Our target is a staphylococcal protein of the immunodominant antigen IsaB family, or possibly one domain of it. The site is a surface of strands and adjoining loops, where aromatic side chains lie among charged ones.

Here is the target's sequence: KKWGHGEGGASGASTQGTTDLKAQTPWYSYEGYTTYDPSFTQDYNFVRALKYDNVSIDGYKVDTDAKKEFDHNKKVYDTTVEFNSDNEVVQITFFTKPDSVSKATFKKAHASNEITEEGKLGNKDGSYVKYATNDGFYTAFFDQNDRLMEVTIGQ

We start from this 89-residue helical minibinder: QEPSEAQRELQEQINKLKREARKVLKSGEHRTIYYEQLHSIRLLEREADEKFERAKNDEEREAIKKEIGGKLDEQHAKFLRKLEEAARQ

In silico complex, binder last:
């Protein structure tokens, strides 16, 4: 329902179409921003864009072939883009408000994608669900009440 | 707004811990330990960022660095213990 939680939040950024066809990308693409409101994670286009490794946040897309090292990051609101020493994007992660999207609701919306791993987090009563994409992974993290609080694209 | 010295120092500690966690991922072993460690670091990083945004003076900023830095040290010690335990299996 709400776009970005700070200044410069993108209006309409969660809507995507077939504009990527000229670049020989899959049918599904997501180009825009994340919001603290988790509802966009339930949109079918977002779910399929994840499957096809075709999610771009603030102009950044995870390079699934990149060397999996951390060198530096860029933070934009609740989103963090992590880079290796060659300035390739190894991971994009974002926080969401742990309220309306439960683990069960998330799994239902993401049912077309394959779960490869899930379990409890050892620190607290939180949990995670890891999904395969065509060339990589994404992971959803849930708080002690099973509410979505973070999604990490890439490894 | 430009980050304070305290904020920059804490961010450097965070970055070092992220780099160390990635070495475990590179090995291909202990993947759950890696996910837990990075998730925990990111939660502490967010807590720190929110507190620095509300800080009014350098005394408060230094207190934030000490508080969150201590939590990061505890988390790092936990991470190392989990790695040692896993390696003995």
């Amino acid at each position: 329902k709400k776009w970005g939680h700070g200044e410069g939040g993108a209006s309409g950024a969660s809507t995507q179409g077939t504009t990527d066809l000229k670049a020989q990308t899959p049918w599904y693409s997501y180009e825009g921003y994340t919001t603290y409101d988790p509802s966009f994670t339930q949109d079918y286009n977002f779910v399929r864009a994840l499957k096809y490794d075709n999610v771009s946040i603030d102009g950044y897309k995870v390079d699934t072939d990149a060397k999996k090292e951390f060198d530096h990051n860029k933070k934009v609101y609740d989103t963090t883009v992590e880079f290796n020493s060659d300035n390739e994007v190894v991971q994009i992660t974002f926080f969401t408000k742990p309220d309306s999207v439960s683990k069960a609701t998330f799994k239902k919306a993401h049912a077309s994608n394959e779960i490869t791993e899930e379990g409890k987090l050892g620190n607290k009563d939180g949990s995670y669900v890891k999904y395969a994409t065509n060339d990589g992974f994404y992971t959803a993290f849930f708080d002690q009440n099973d509410r979505l609080m973070e999604v990490t694209i890439g490894q | 707004q430009e980050p304070s010295e305290a904020q920059r120092e804490l961010q450097e500690q965070i970055n070092k811990l992220k780099r160390e966690a990635r070495k475990v991922l590179k090995s291909g072993e202990h993947r759950t330990i890696y996910y837990e460690q990075l998730h925990s670091i990111r939660l502490l990083e967010r807590e720190a960022d929110e507190k620095f945004e509300r800080a009014k003076n350098d005394e408060e900023r230094e207190a934030i660095k000490k508080e969150i830095g201590g939590k990061l040290d505890e988390q790092h010690a936990k991470f190392l213990r989990k790695l040692e335990e896993a390696a003995r299996q």

Every structure and binding effect I describe is computed, not measured. Each mutant is made from the best design so far, and its mutations carry forward only when I say so.

Let's begin in the binder's second helix with R42N, which is predicted to make the interaction much weaker than in the starting design. The arginine forms a salt bridge with target E150, hydrogen-bonds to Q91 and T152, and rests against T93 and F95. Asparagine keeps only F95 and E150, without the salt bridge, so the loss of reach and charge probably matters.

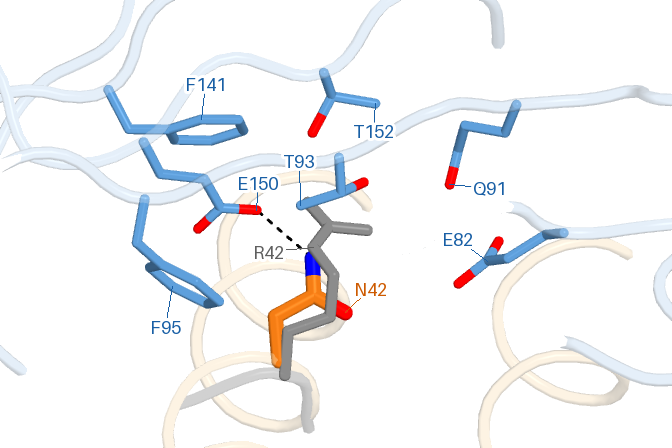
R42N, with the old side chain in gray, the new one in orange, and target residues including Q91, E150 and T152 in blue. Throughout, dashed lines are the polar contacts of just the one model drawn; a bond that most other predictions lack is treated as absent in the text.

Next is Y35N, on the same helix, and its predicted effect on binding is strongly unfavorable. The tyrosine lies against target Y128 and K130 and hydrogen-bonds to the lysine. The mutant cannot be placed reliably on the target, so we can only infer that a small amide makes a poor substitute for that broad ring.

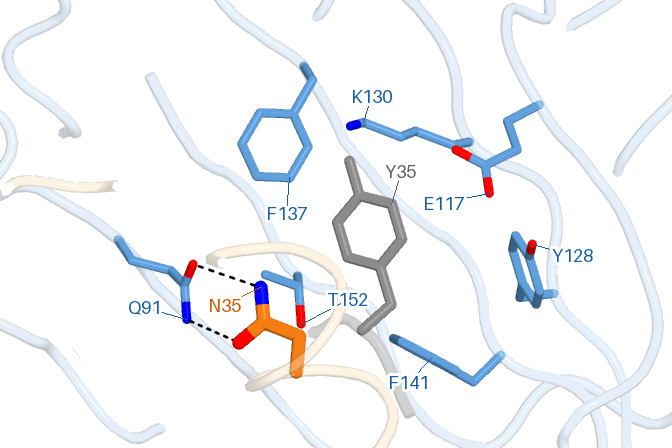
Y35N near target Y128, K130 and F141.

With R46E, farther along helix 2, the binder is expected to rank far below the starting design. The arginine leans on target F95, while the glutamate version has no trustworthy bound arrangement. Reversing the charge may be the trouble, though that contact alone doesn't explain it.

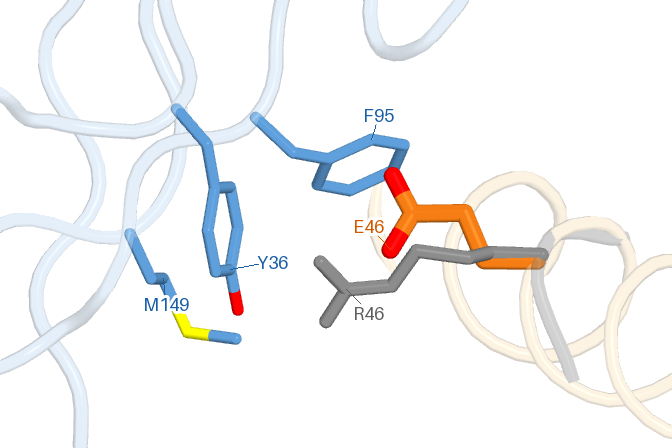
R46E overlaid on the earlier design's pose, with target Y36, F95 and M149.

Now take R31T in helix 2 with K78E in helix 3. The computed consequence for complex formation is a gain. Binder R31 sits close to target K130, positive beside positive; threonine removes that pairing and settles against target E117. Binder K78 only grazes target N123, and its replacement has no lasting contact. Relief of repulsion is plausible, but we can't separate the two mutations. Both carry forward.

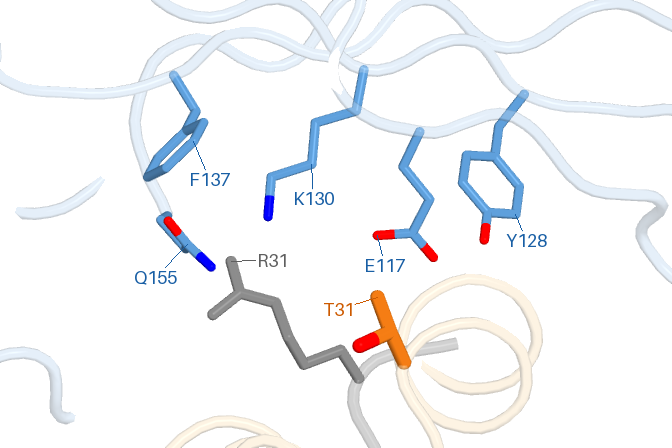
R31T beside target E117, Y128 and K130.

Under Y34D and R42Y together, both in helix 2, predicted binding is severely impaired. Binder Y34 merely brushes target Q91 and Q155, whereas R42 now forms salt bridges with both E82 and E150 on the target. No dependable complex emerges. Given R42N, I suspect the missing arginine, although the new aspartate could contribute.

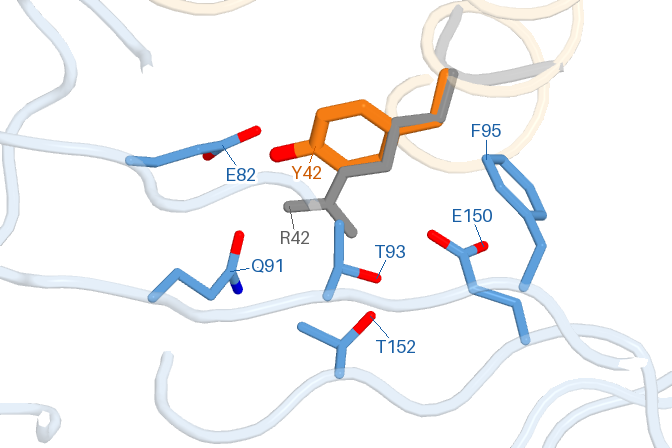
R42Y overlaid on the earlier design's pose, with target E82, F95 and E150.

Over in helix 1, R22K makes the modelled interaction stronger than in the best design so far. Lysine keeps the contact with target F70 and the hydrogen bond to Q91, gives up E69 and the Q155 backbone, and gains a salt bridge with E82. Meanwhile binder R42 lets go of target E82, Q91 and T152 and nestles against E150. The shorter lysine may present its charge to E82 more comfortably. We keep R22K.

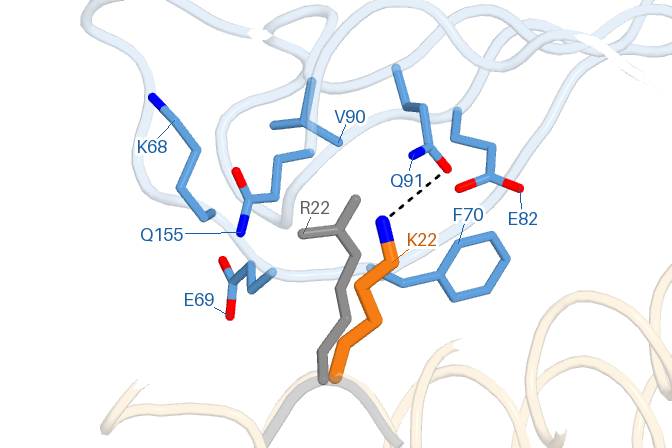
R22K among target F70, E82 and Q91.

For E36L with S40N, back in helix 2, the predicted effect is very unfavorable. Binder E36 lies along target L121 and G122 and hydrogen-bonds to the loop backbone at G122 and N123. Leucine's side chain can't make those bonds, and it touches target Y128 instead. Neither residue at binder position 40 has a stable contact. Releasing the loop may be costly, but S40N isn't cleared.

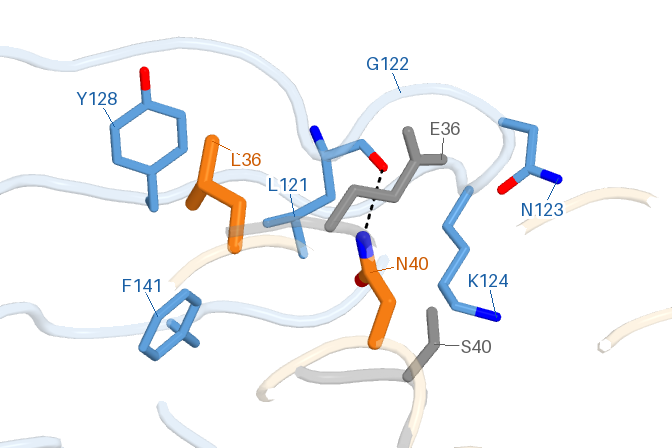
E36L and S40N near target L121, G122, N123 and Y128.

With E45W, also in helix 2, predicted binding falls far below that of the best design so far. The glutamate makes a salt bridge to target K75 and a hydrogen bond to N73. Tryptophan touches K75 and T80 but supplies neither bond, and binder Q11 and R19 lose their target contacts too. Bulk apparently can't replace that polar pairing.

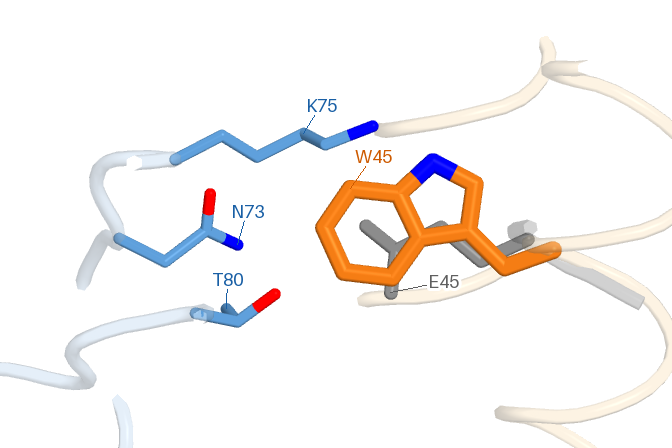
E45W with target N73, K75 and T80.

Nearby, L43Y brings a computed loss in complex formation. Leucine and tyrosine both sit against target F95 and M149, so the contacts don't explain the difference. Perhaps this hydrophobic patch prefers the smaller, wholly nonpolar side chain.

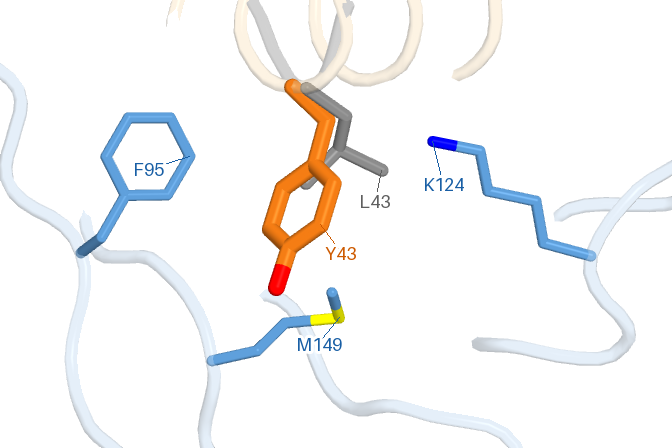
L43Y beside target F95 and M149.

When R42I and R46M come together in helix 2, modelled binding is badly impaired. In the best design so far, R42 pairs with target E150, while R46 pairs with target D78 and lies against target Y36 and F95. The mutant's placement is uncertain. Neither hydrophobic replacement can form a salt bridge, a likely cost that we can't divide between them here.

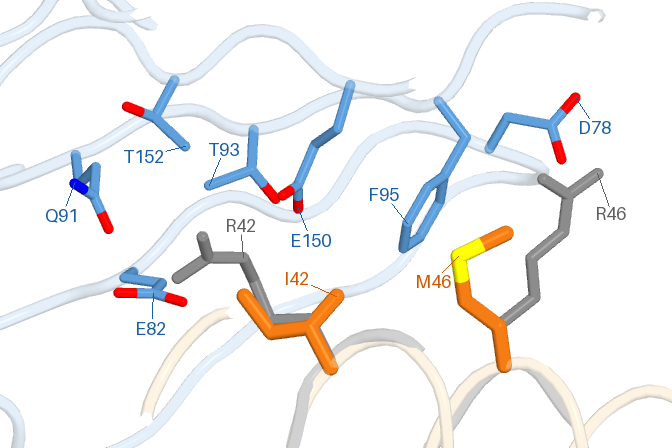
R42I and R46M overlaid on the earlier design's pose, with target D78, F95 and E150.

D49G, late in helix 2, is predicted to weaken the interaction. The aspartate's salt bridge to target K75 disappears, as does the one between binder K22 and target E82. Glycine also tends to loosen helices, so both charge and backbone stability may be involved.

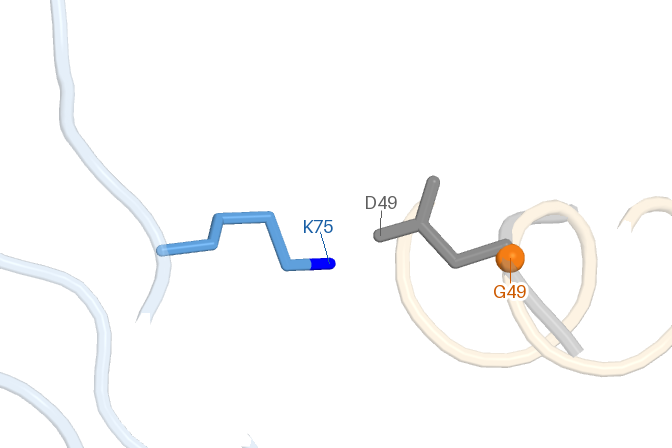
D49G opposite target K75.

One turn back, R46Q has an unfavorable predicted effect on binding. Glutamine still reaches target F95, but loses target Y36 and the salt bridge to D78. That aspartate suggests a reading of this position: a positive side chain suits it, a neutral one forfeits the pairing, and a negative one, as in R46E, may be repelled.

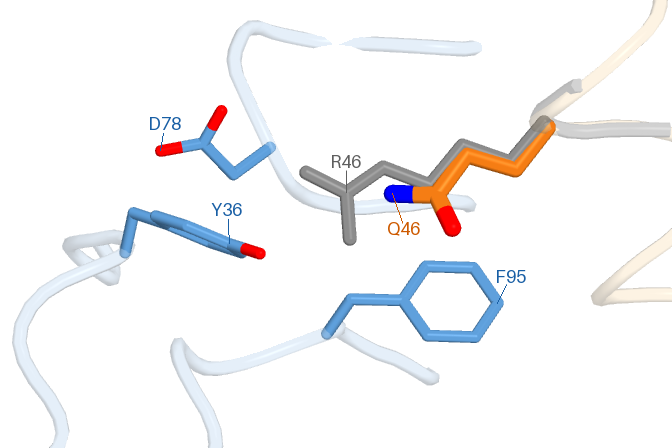
R46Q with target Y36, D78 and F95.

With R42I alone, the binder is expected to rank far below the best design so far. Isoleucine fits against target T93 and F95 but loses the E150 salt bridge, and several helix 1 contacts go as well. So even with binder R46 intact, hydrophobic contact seems insufficient at position 42.

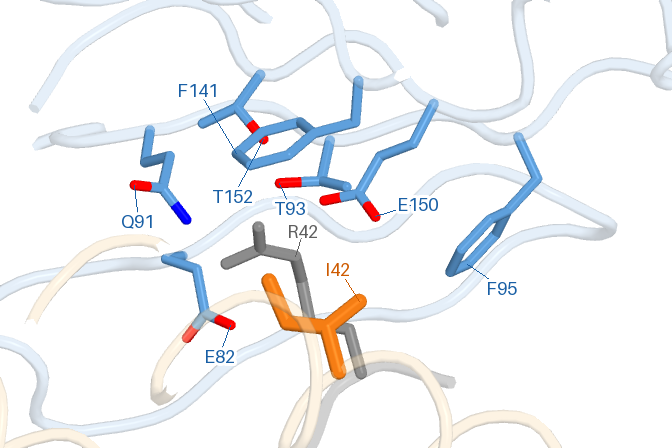
R42I among target T93, F95 and E150.

Now pair K18G in helix 1 with E36D in helix 2. The computed consequence is a large loss. Binder K18 lies on target F70 and forms a salt bridge with E82, while glycine scarcely reaches F70. Aspartate at binder position 36 retains target L121 and the G122 backbone bond but drops N123. The missing lysine looks like the larger change, though this mutant doesn't isolate it.

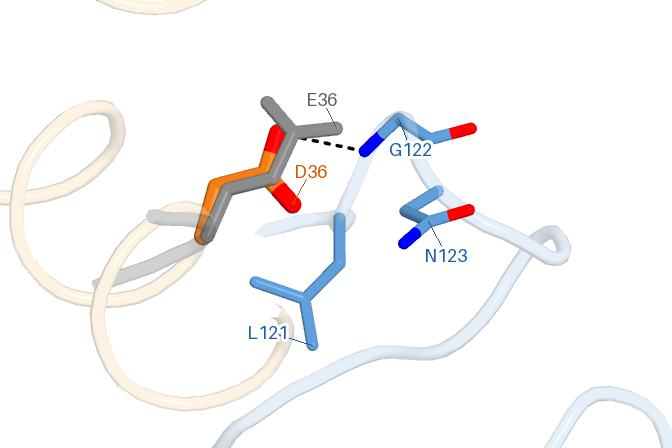
E36D beside target L121, G122 and N123.

Under E36S, together with K82G in helix 3, predicted binding is roughly preserved. Serine keeps the hydrogen bond to the target's G122 backbone and sheds the glutamate's other contacts. Binder K82 has only a glancing contact with target N123 to lose. A negative charge at position 36 therefore seems dispensable, at least in this pairing. Neither mutation carries forward.

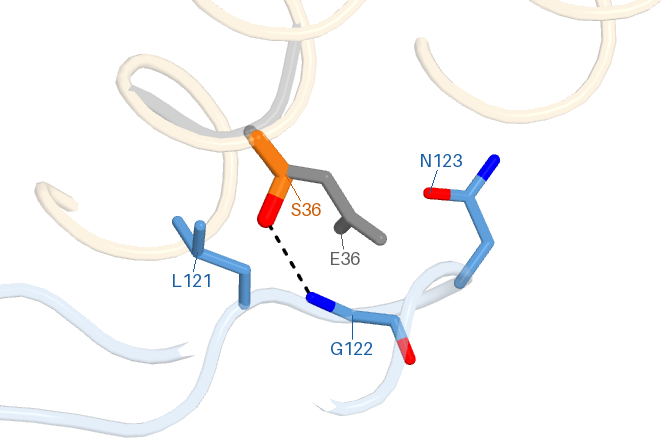
E36S beside target L121, G122 and N123.

K18R in helix 1 with E45Q in helix 2 makes the modelled interaction much weaker. Arginine reproduces the lysine's contacts with target F70 and E82. Glutamine still touches target K75, but without the salt bridge or the hydrogen bond to N73. That echoes E45W and points toward the lost acid, although the bulkier arginine may share the blame.

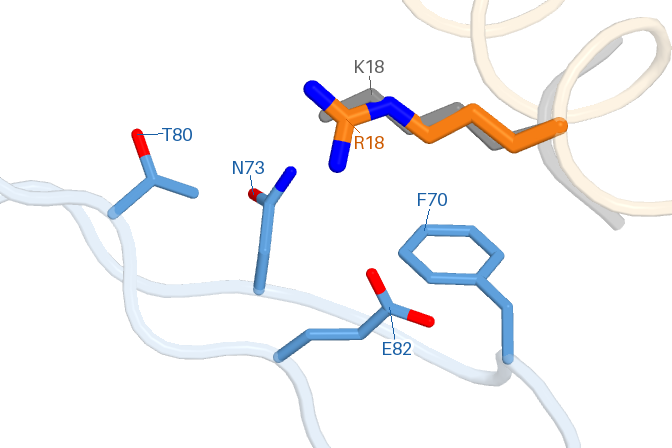
K18R near target F70, N73 and E82.

For K18E by itself, the predicted effect is strongly unfavorable. We trade a lysine that touches target F70 and pairs with target E82 for a side chain carrying E82's own charge. Repulsion is a reasonable inference, but there is no reliable bound structure to inspect.

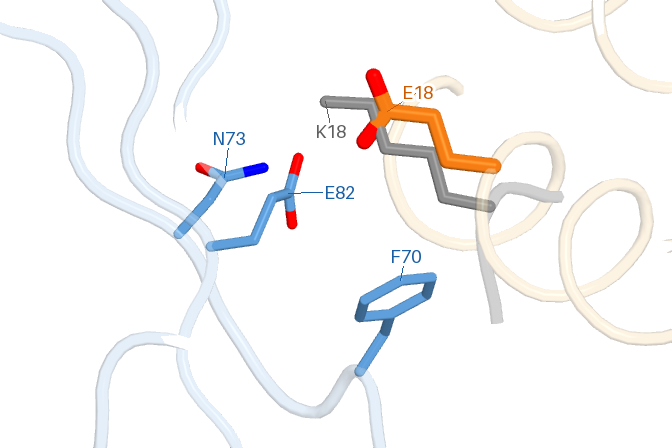
K18E near target F70, N73 and E82.

With E36L and R42A in helix 2, the binder's predicted rank is far below the best design so far. These side chains can reproduce neither the glutamate's hydrogen bonds to the target's G122 and N123 backbone nor the arginine's salt bridge to target E150. No convincing complex is found, and each mutation's share remains unknown.

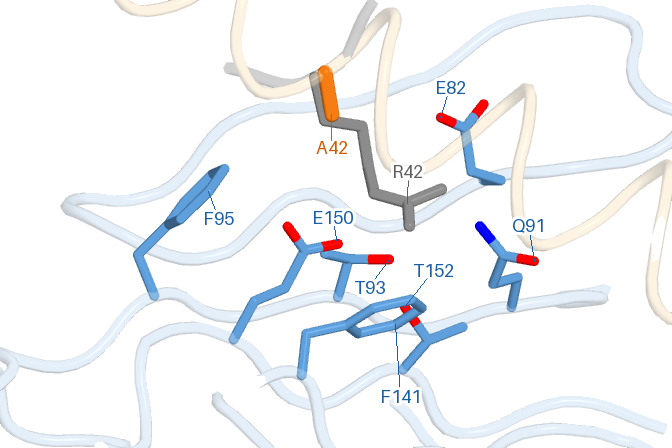
R42A with target T93, F95 and E150.

The best design overall, then, carries R22K, R31T and K78E, and is predicted to bind far better than our starting point.

Here is its sequence: QEPSEAQRELQEQINKLKREAKKVLKSGEHTTIYYEQLHSIRLLEREADEKFERAKNDEEREAIKKEIGGKLDEQHAEFLRKLEEAARQ

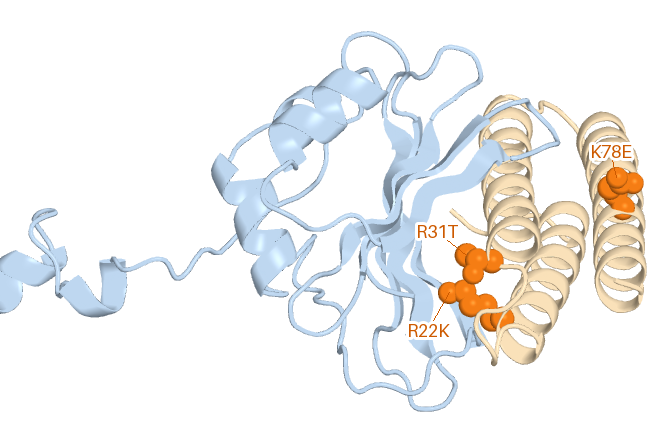
The whole final complex, with the target in pale blue, the binder in pale orange, and the side chains from R22K, R31T and K78E as orange spheres.

So what does this target want? The predictions favor two helices that match its charges. On helix 1, they favor lysines at 18 and 22, lying against target F70 and pairing with E82. On helix 2, they favor arginines at 42 and 46, facing target E150 and D78, and acids at 45 and 49, facing target K75.

Alongside those charges, they favor a tyrosine at binder position 35 against target Y128 and K130, and a leucine at 43 against target F95 and M149. Binder H39 sits between them, touching target L121, F141, M149 and E150, but no mutant tests it. More tentatively, because the evidence comes from paired mutations, binder position 31 suits a small neutral residue, and 36 a side chain that can hydrogen-bond to the target's loop backbone.

What the predictions disfavor is removing or reversing the paired charges, shrinking the binder's Y35, or swapping its L43 for a larger, more polar ring. Above all, they disfavor trading a salt bridge for hydrophobic bulk, even when the new side chain still touches the target.